# Fitting a minibinder to a DUF4382 domain

How can a small protein grip a surface where oily side chains sit among charged groups and exposed backbone? Covering the oily parts is rewarding, but polar groups cut off from water need new partners. This is the problem posed by a loop-rich site on a DUF4382 domain-containing protein from unclassified Gemmatimonadota.

Target sequence: MRYVTRYLPLFALALIAACGDSLGLSASFANKVDTVSIYALSKTPVATPSGYYMAQGIVVRTDGFIPFDFAFDIDSTGRGLLLPTGPLKLGRLSGLQISAVPFDSIRIAPTGRYQLDSAVVVDSNTVAIAQSRPVTCPNGLPGAYYAKLHVVSIDTTSAPTGRHLKMEILDDTNCGFRGLQIGLPRS

Starting binder, 63 residues: QYYYKKFSYDKALEIFKKQAKDDGEYKELKEYFESLLKNGMTPLGAYQEVMAFVFQRRRAEEQ

Here is the predicted structure of the unmutated complex.
Amino acid sequence: MRYVTRYLPLFALALIAACGDSLGLSASFANKVDTVSIYALSKTPVATPSGYYMAQGIVVRTDGFIPFDFAFDIDSTGRGLLLPTGPLKLGRLSGLQISAVPFDSIRIAPTGRYQLDSAVVVDSNTVAIAQSRPVTCPNGLPGAYYAKLHVVSIDTTSAPTGRHLKMEILDDTNCGFRGLQIGLPRS
Amino acid sequence: QYYYKKFSYDKALEIFKKQAKDDGEYKELKEYFESLLKNGMTPLGAYQEVMAFVFQRRRAEEQ
Repeated sequence: MRYVTRYLPLFALALIAACGDSLGLSASFANKVDTVSIYALSKTPVATPSGYYMAQGIVVRTDGFIPFDFAFDIDSTGRGLLLPTGPLKLGRLSGLQISAVPFDSIRIAPTGRYQLDSAVVVDSNTVAIAQSRPVTCPNGLPGAYYAKLHVVSIDTTSAPTGRHLKMEILDDTNCGFRGLQIGLPRS
Repeated sequence: QYYYKKFSYDKALEIFKKQAKDDGEYKELKEYFESLLKNGMTPLGAYQEVMAFVFQRRRAEEQ
């Protein structure tokens, strides 16, 4: 009863195909730097968007049906906070990390060291890297979206015209790509 | 601002019914949502996961 050879060749071919799957990913969207503002969650009207949805590279309201991967707030001591989904009670899914590398010098998002459970404190000129909630990419494999951001300013004056963060953001909207340079990413 | 002060299981299913292409997809979204709740996600968090899945699928279909 020797019934092994059929599975061994298929298993070996599957392993080879799995290696080829990384070569099958193509970027469709050139990275660019956008300048956007997001409003603090606290003490602002709901009409002023506070969230960022990385899969589509857009600011969103936090009372709508569109999901988001992080939001902005100002704490009771006046510090700016970027909040991933964990502290927002949306599940421990997205993450943020502060970067010591200047915004223009970040070439690729790191694979680890994201803070999923806590806000990151930000101020003017803070550079950070964001990892979205996990997703299934178009090739059927698990992945995420990645972005680098640079905080230009935080306005702590009263709503509705104040309580916002202005940032430059390069969001790589190619699913599973970590490339954070302008133009079409390779990986 | 607020995250959505009142969000329920029934509200999520109502939205999934409207967003699904057909009854088959609705059942898939409902099952996914319920599995996330079983794993301890809040109704709002699970809802956002399912909607992120929906939007990702729609984007893939356009490509």

Every structure here is a model, and every verdict on binding is a prediction drawn from the modelled interface, not a measurement. All mutations are in the binder, and each mutant is compared with the best design so far, initially the starting one.

## Helix 3 and the N-terminal loop

What does Y2L/E49K do to affinity for the target? It lowers predicted affinity sharply, leaving no reliable complex. Y2 only grazes target L41 and V46, whereas E49, on helix 3, rests against target L93 and forms a salt bridge with R133. Lysine probably repels that arginine, though the two mutations are not separated.

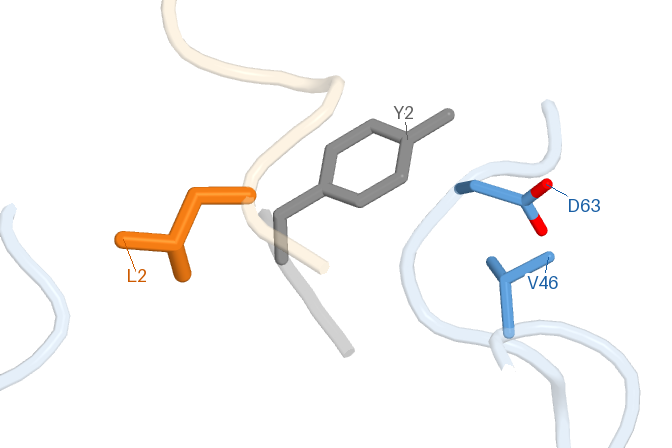
Y2L laid onto the earlier pose near target V46 and D63, with the old side chain gray, the new one orange and target residues blue. In every panel, a dashed line is a polar contact in that particular model; the text counts only contacts that most of the models share.

Does A52L/Q63M weaken the interaction? Yes, greatly, by prediction: the binder finds no dependable placement. A52 lies lightly against target Y53, P67 and R133, while the terminal Q63 brushes target F29 and P138. Leucine may fit poorly where alanine sits, but methionine could share the blame.

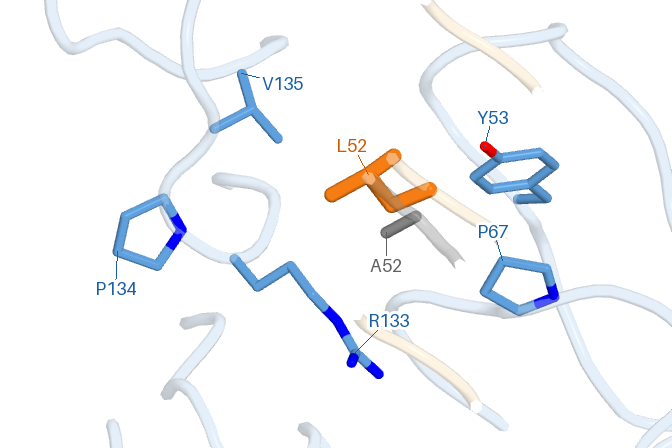
A52L beside target Y53, P67 and R133.

Does F55L compromise recognition of the target? Yes, severely in the model, which no longer settles on a pose. The F55 ring nestles against target Y53, F65, I66 and P67. Leucine is also hydrophobic, but presumably lacks the breadth to cover this patch.

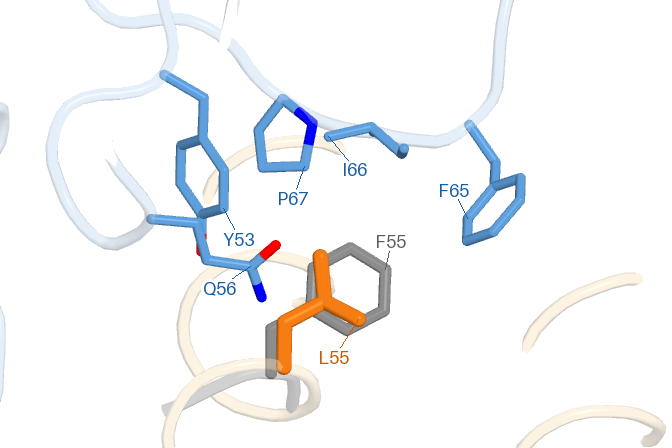
F55L beside target Y53, F65, I66 and P67.

Is Q48F/R59T harmful or helpful? Very harmful, the prediction suggests, with no credible docking. Q48 lies against target P67, F68 and L90 and hydrogen-bonds to R133. R59 touches target F29 and bonds to Y145 and the backbone of A55 and T173. Phenylalanine cannot make glutamine's bond, and threonine lacks arginine's reach, so either could be responsible.

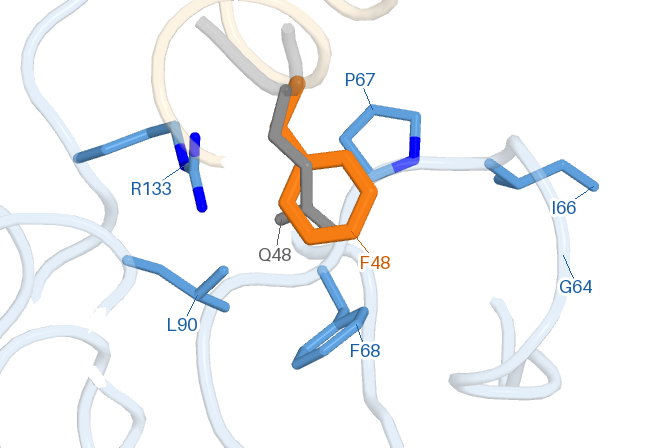
Q48F beside target P67, F68, L90 and R133.

Is F55I likely to strengthen binding? No, it is predicted to weaken it, though less than F55L. Isoleucine keeps target Y53 and P67 and picks up target Q56, but loses F65 and I66, again suggesting that the patch prefers a broad ring. The contacts do not explain why it outperforms leucine.

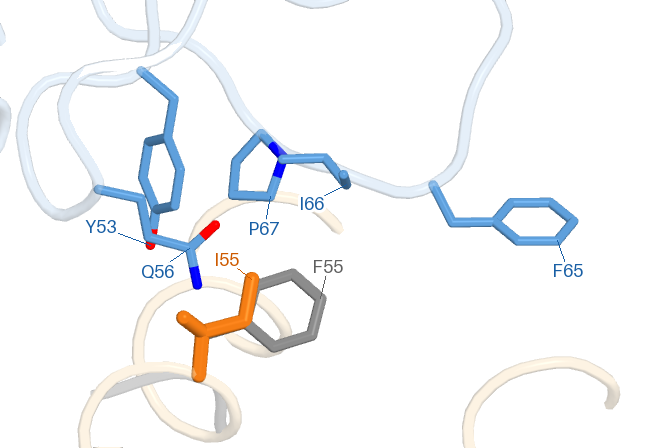
F55I beside target Y53, Q56, F65, I66 and P67.

How would you characterise the effect of Y2A/E49D? Strongly unfavourable: predicted binding suffers and the pose becomes uncertain. Alanine removes a ring that makes little contact. Aspartate keeps the charge of E49 on a shorter arm, which may fall short of target R133.

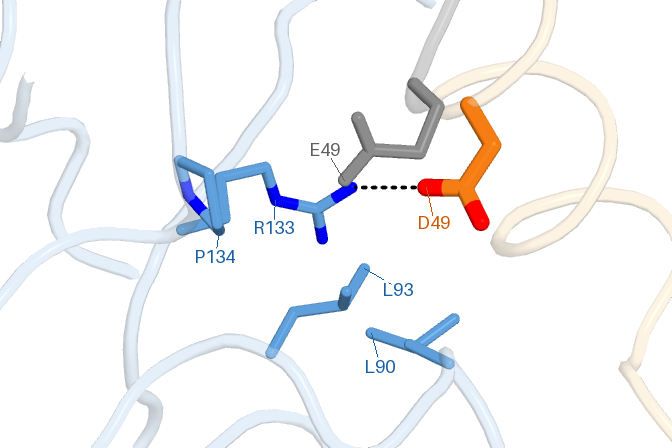
E49D beside target L90, L93 and R133.

What does E49D do to affinity on its own? It lowers computed affinity steeply, again without a trustworthy complex. The Y2 mutation is therefore unnecessary for such a loss. Glutamate's extra methylene probably matters for both meeting target R133 and leaning on L93.

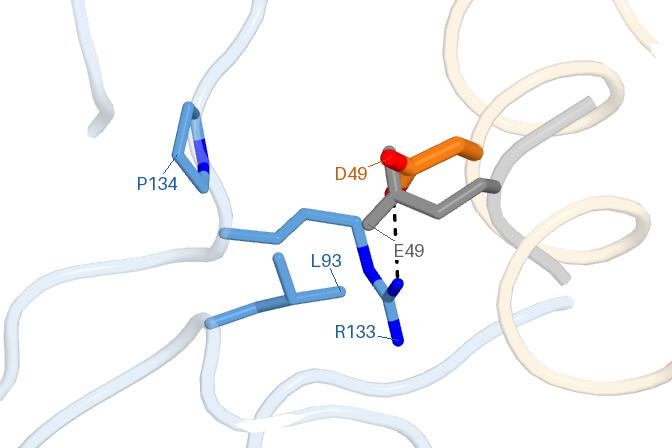
E49D beside target L93, R133 and P134.

Does A52W weaken the interaction? Yes, the predicted weakening is large, and no convincing arrangement emerges. The largest side chain replaces a methyl group already within touching distance of target Y53, P67 and R133. Crowding is the likely cause, which would also fit A52L.

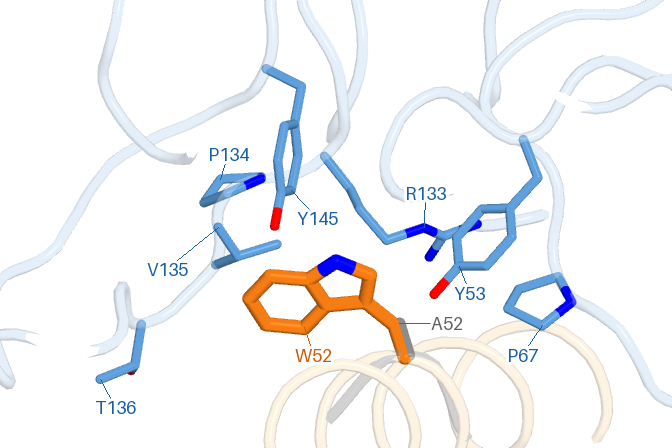
A52W laid onto the earlier pose near target Y53, P67, R133 and V135.

Does Q1L/Q48Y compromise recognition? Yes, modelled recognition suffers badly, and the binder cannot be placed reliably. Q1 hydrogen-bonds to target T48, S50 and T62, and pairs its backbone with target L41 and T44. Leucine has no side-chain bonding groups, while tyrosine adds bulk where Q48 meets target R133. Their shares of the loss are unknown.

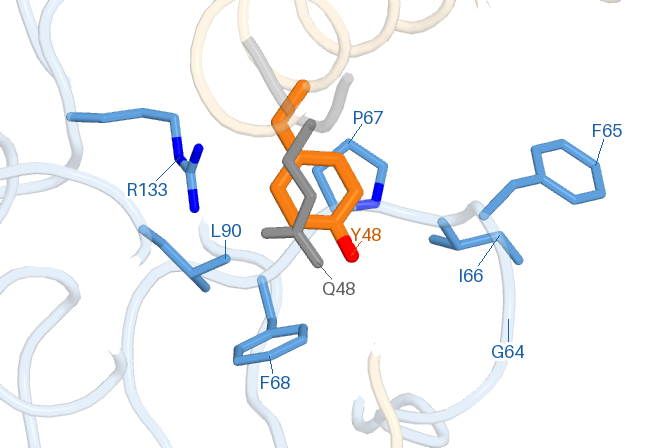
Q48Y beside target P67, F68, L90 and R133.

Is Q1M/R59N harmful or helpful? Markedly harmful, by prediction, with no settled pose. Methionine resembles glutamine in length but lacks the amide that suits the target's serine and threonines. Asparagine is polar, yet probably too short to bridge target A55, Y145 and T173 as R59 does. Either change might suffice.

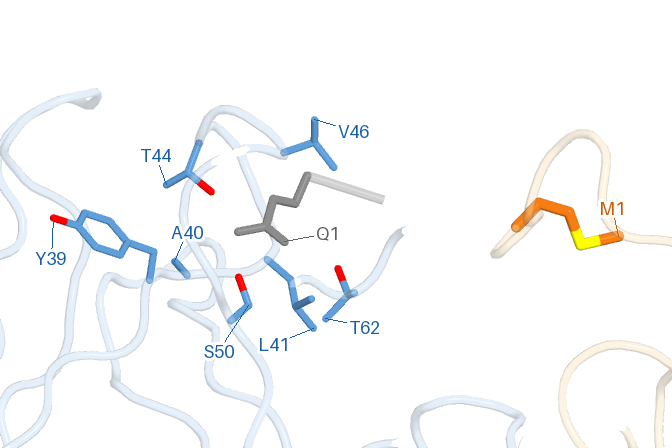
Q1M laid onto the earlier pose near target L41, T44, S50 and T62.

## The middle of helix 3

Is Y47N/A52D likely to strengthen binding? No, predicted binding weakens, and the pose shifts. Y47 lies against target F65 and bonds to its backbone, whereas N47 merely skims G64. D52 gains a hydrogen bond to target Y53 and a salt bridge to R92. Binder E49 also pairs with R92 but leaves L93, and binder Q56 loses its bond to the target T136 backbone. The new polar contacts apparently fail to repay these losses.

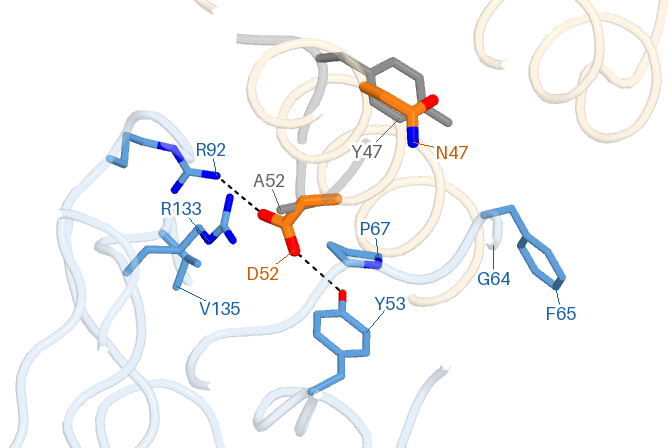
Y47N/A52D beside target Y53, G64, F65 and R92.

How would you characterise the effect of Q48M? Very unfavourable: computed binding suffers and no dependable complex remains. Methionine should suit target P67, F68 and L90, but cannot replace the amide's hydrogen bond to R133. With no other mutation present, this points to the amide's importance.

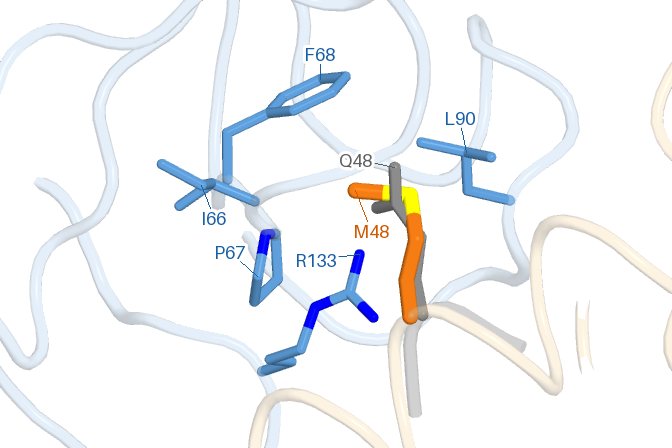
Q48M beside target P67, F68, L90 and R133.

What does Y2F/Q48L do to affinity? It lowers predicted affinity greatly, leaving the docking unresolved. Y2F removes only a hydroxyl from a peripheral residue, while Q48L removes the amide facing target R133. Given Q48M, position 48 is the likelier culprit.

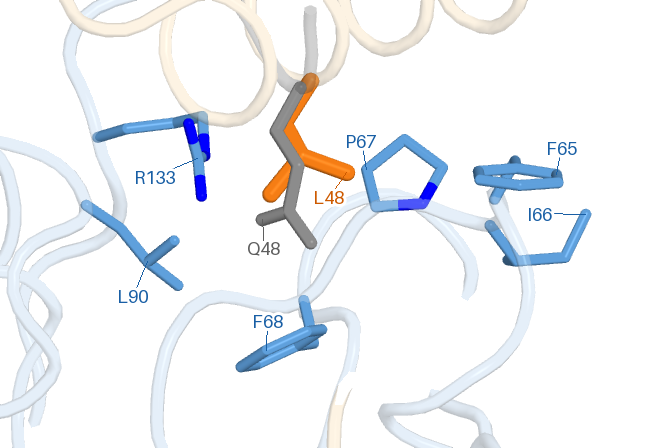
Q48L beside target P67, F68, L90 and R133.

Does A52L/F55H weaken the interaction? Yes, substantially in the prediction, which yields no firm pose. Histidine puts a smaller, more polar ring at the target's hydrophobic patch around F65 and P67, and leucine may crowd the space near target Y53. Because A52L comes too, histidine cannot be judged alone.

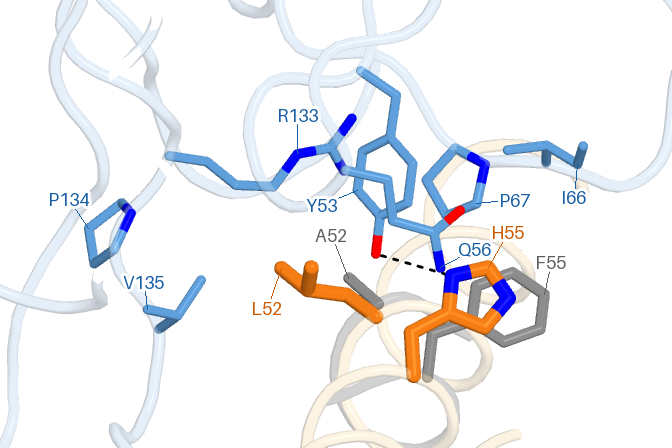
A52L/F55H beside target Y53, I66, P67 and R133.

## Along the binding face

Does Y4L compromise recognition? No, predicted recognition improves greatly, and this mutant becomes the best design so far. In the N-terminal loop, Y4 brushes target T62 and D63, whereas L4 lightly touches T62, F68 and L88. Elsewhere, binder T42 now rests against target K89. Leucine may suit these oilier neighbours, though such light contacts hardly explain the size of the gain.

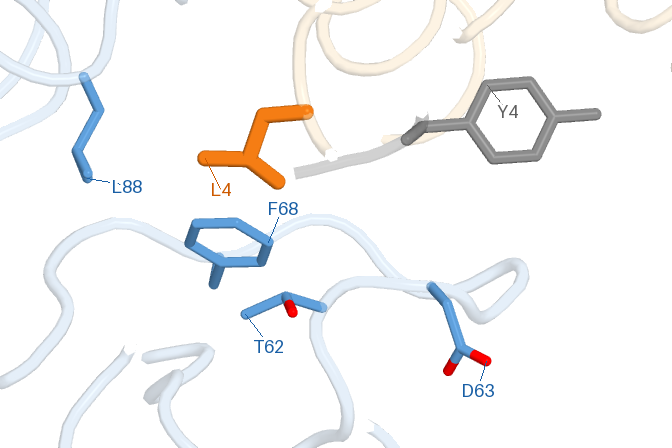
Y4L beside target T62, D63, F68 and L88.

Is adding Q56M to the Y4L design harmful or helpful? Very harmful, the model suggests, so it is dropped. On helix 3, methionine keeps glutamine's contact with target V135 and Y145 and adds C175, but gives up hydrogen bonds to Y145 and the T136 backbone. Binder T42 also loses its packing against target K89, and binder Q48 a bond to the target F68 backbone. The amide probably helps hold the helix in position.

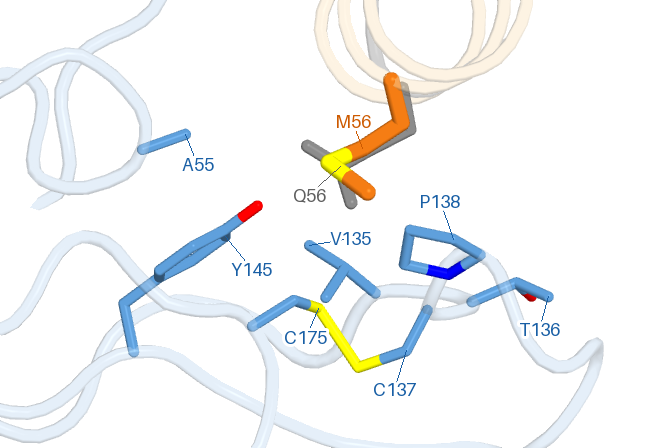
Q56M beside target V135, T136, Y145 and C175.

Is Y3P/Y47F likely to strengthen binding of the Y4L design? Yes, predicted binding improves, and both mutations are kept. Y3 lies against target L41, V46 and T62, while P3 makes no lasting contact. However, binder Y2 now presses against target L41 and pairs with its backbone, and L4 settles onto target L88. F47 keeps its ring against target F65 without tyrosine's hydrogen bond. Proline may favour a better loop shape, but neither mutation can be credited alone.

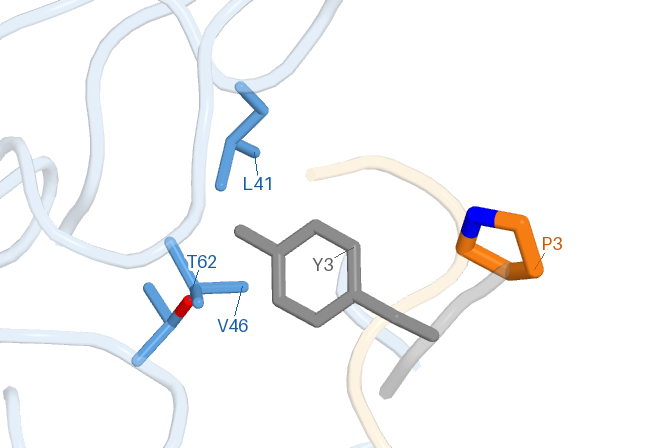
Y3P beside target L41, V46 and T62.

## What the target asks of a binder

The best design overall is Y3P/Y4L/Y47F, with a confidently modelled interface and much better predicted binding than the start.

Final sequence: QYPLKKFSYDKALEIFKKQAKDDGEYKELKEYFESLLKNGMTPLGAFQEVMAFVFQRRRAEEQ

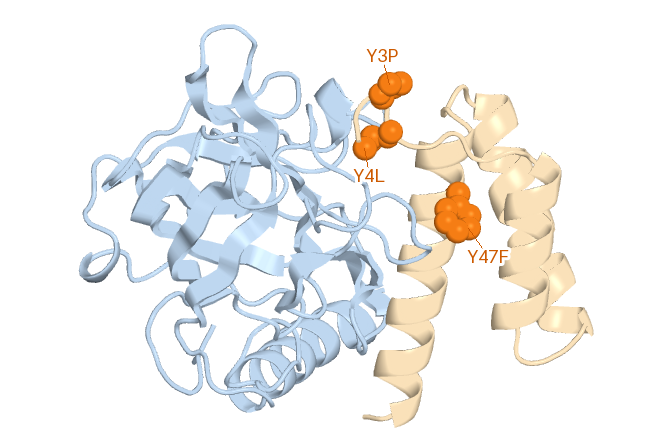
The final complex, with the target pale blue, the binder pale orange and the changed side chains as orange spheres.

The predictions favour a helix 3 that combines rings with well-placed polar groups. Position 55 prefers phenylalanine over the target's Y53, F65, I66 and P67 patch, and a ring at 47 appears to suit target F65. Glutamine is favoured at 48 and 56, glutamate at 49 opposite target R133, and small alanine at 52. Q1 and R59 anchor hydrogen-bond networks and seem worth keeping, although neither is mutated alone.

In the N-terminal loop, the predictions favour leucine at 4, near target L88, and proline at 3 when accompanied by F47. They argue against replacing bonding amides with hydrophobic chains, shortening or reversing the charge at 49, adding bulk at 52, and exchanging the ring at 55 for an aliphatic side chain.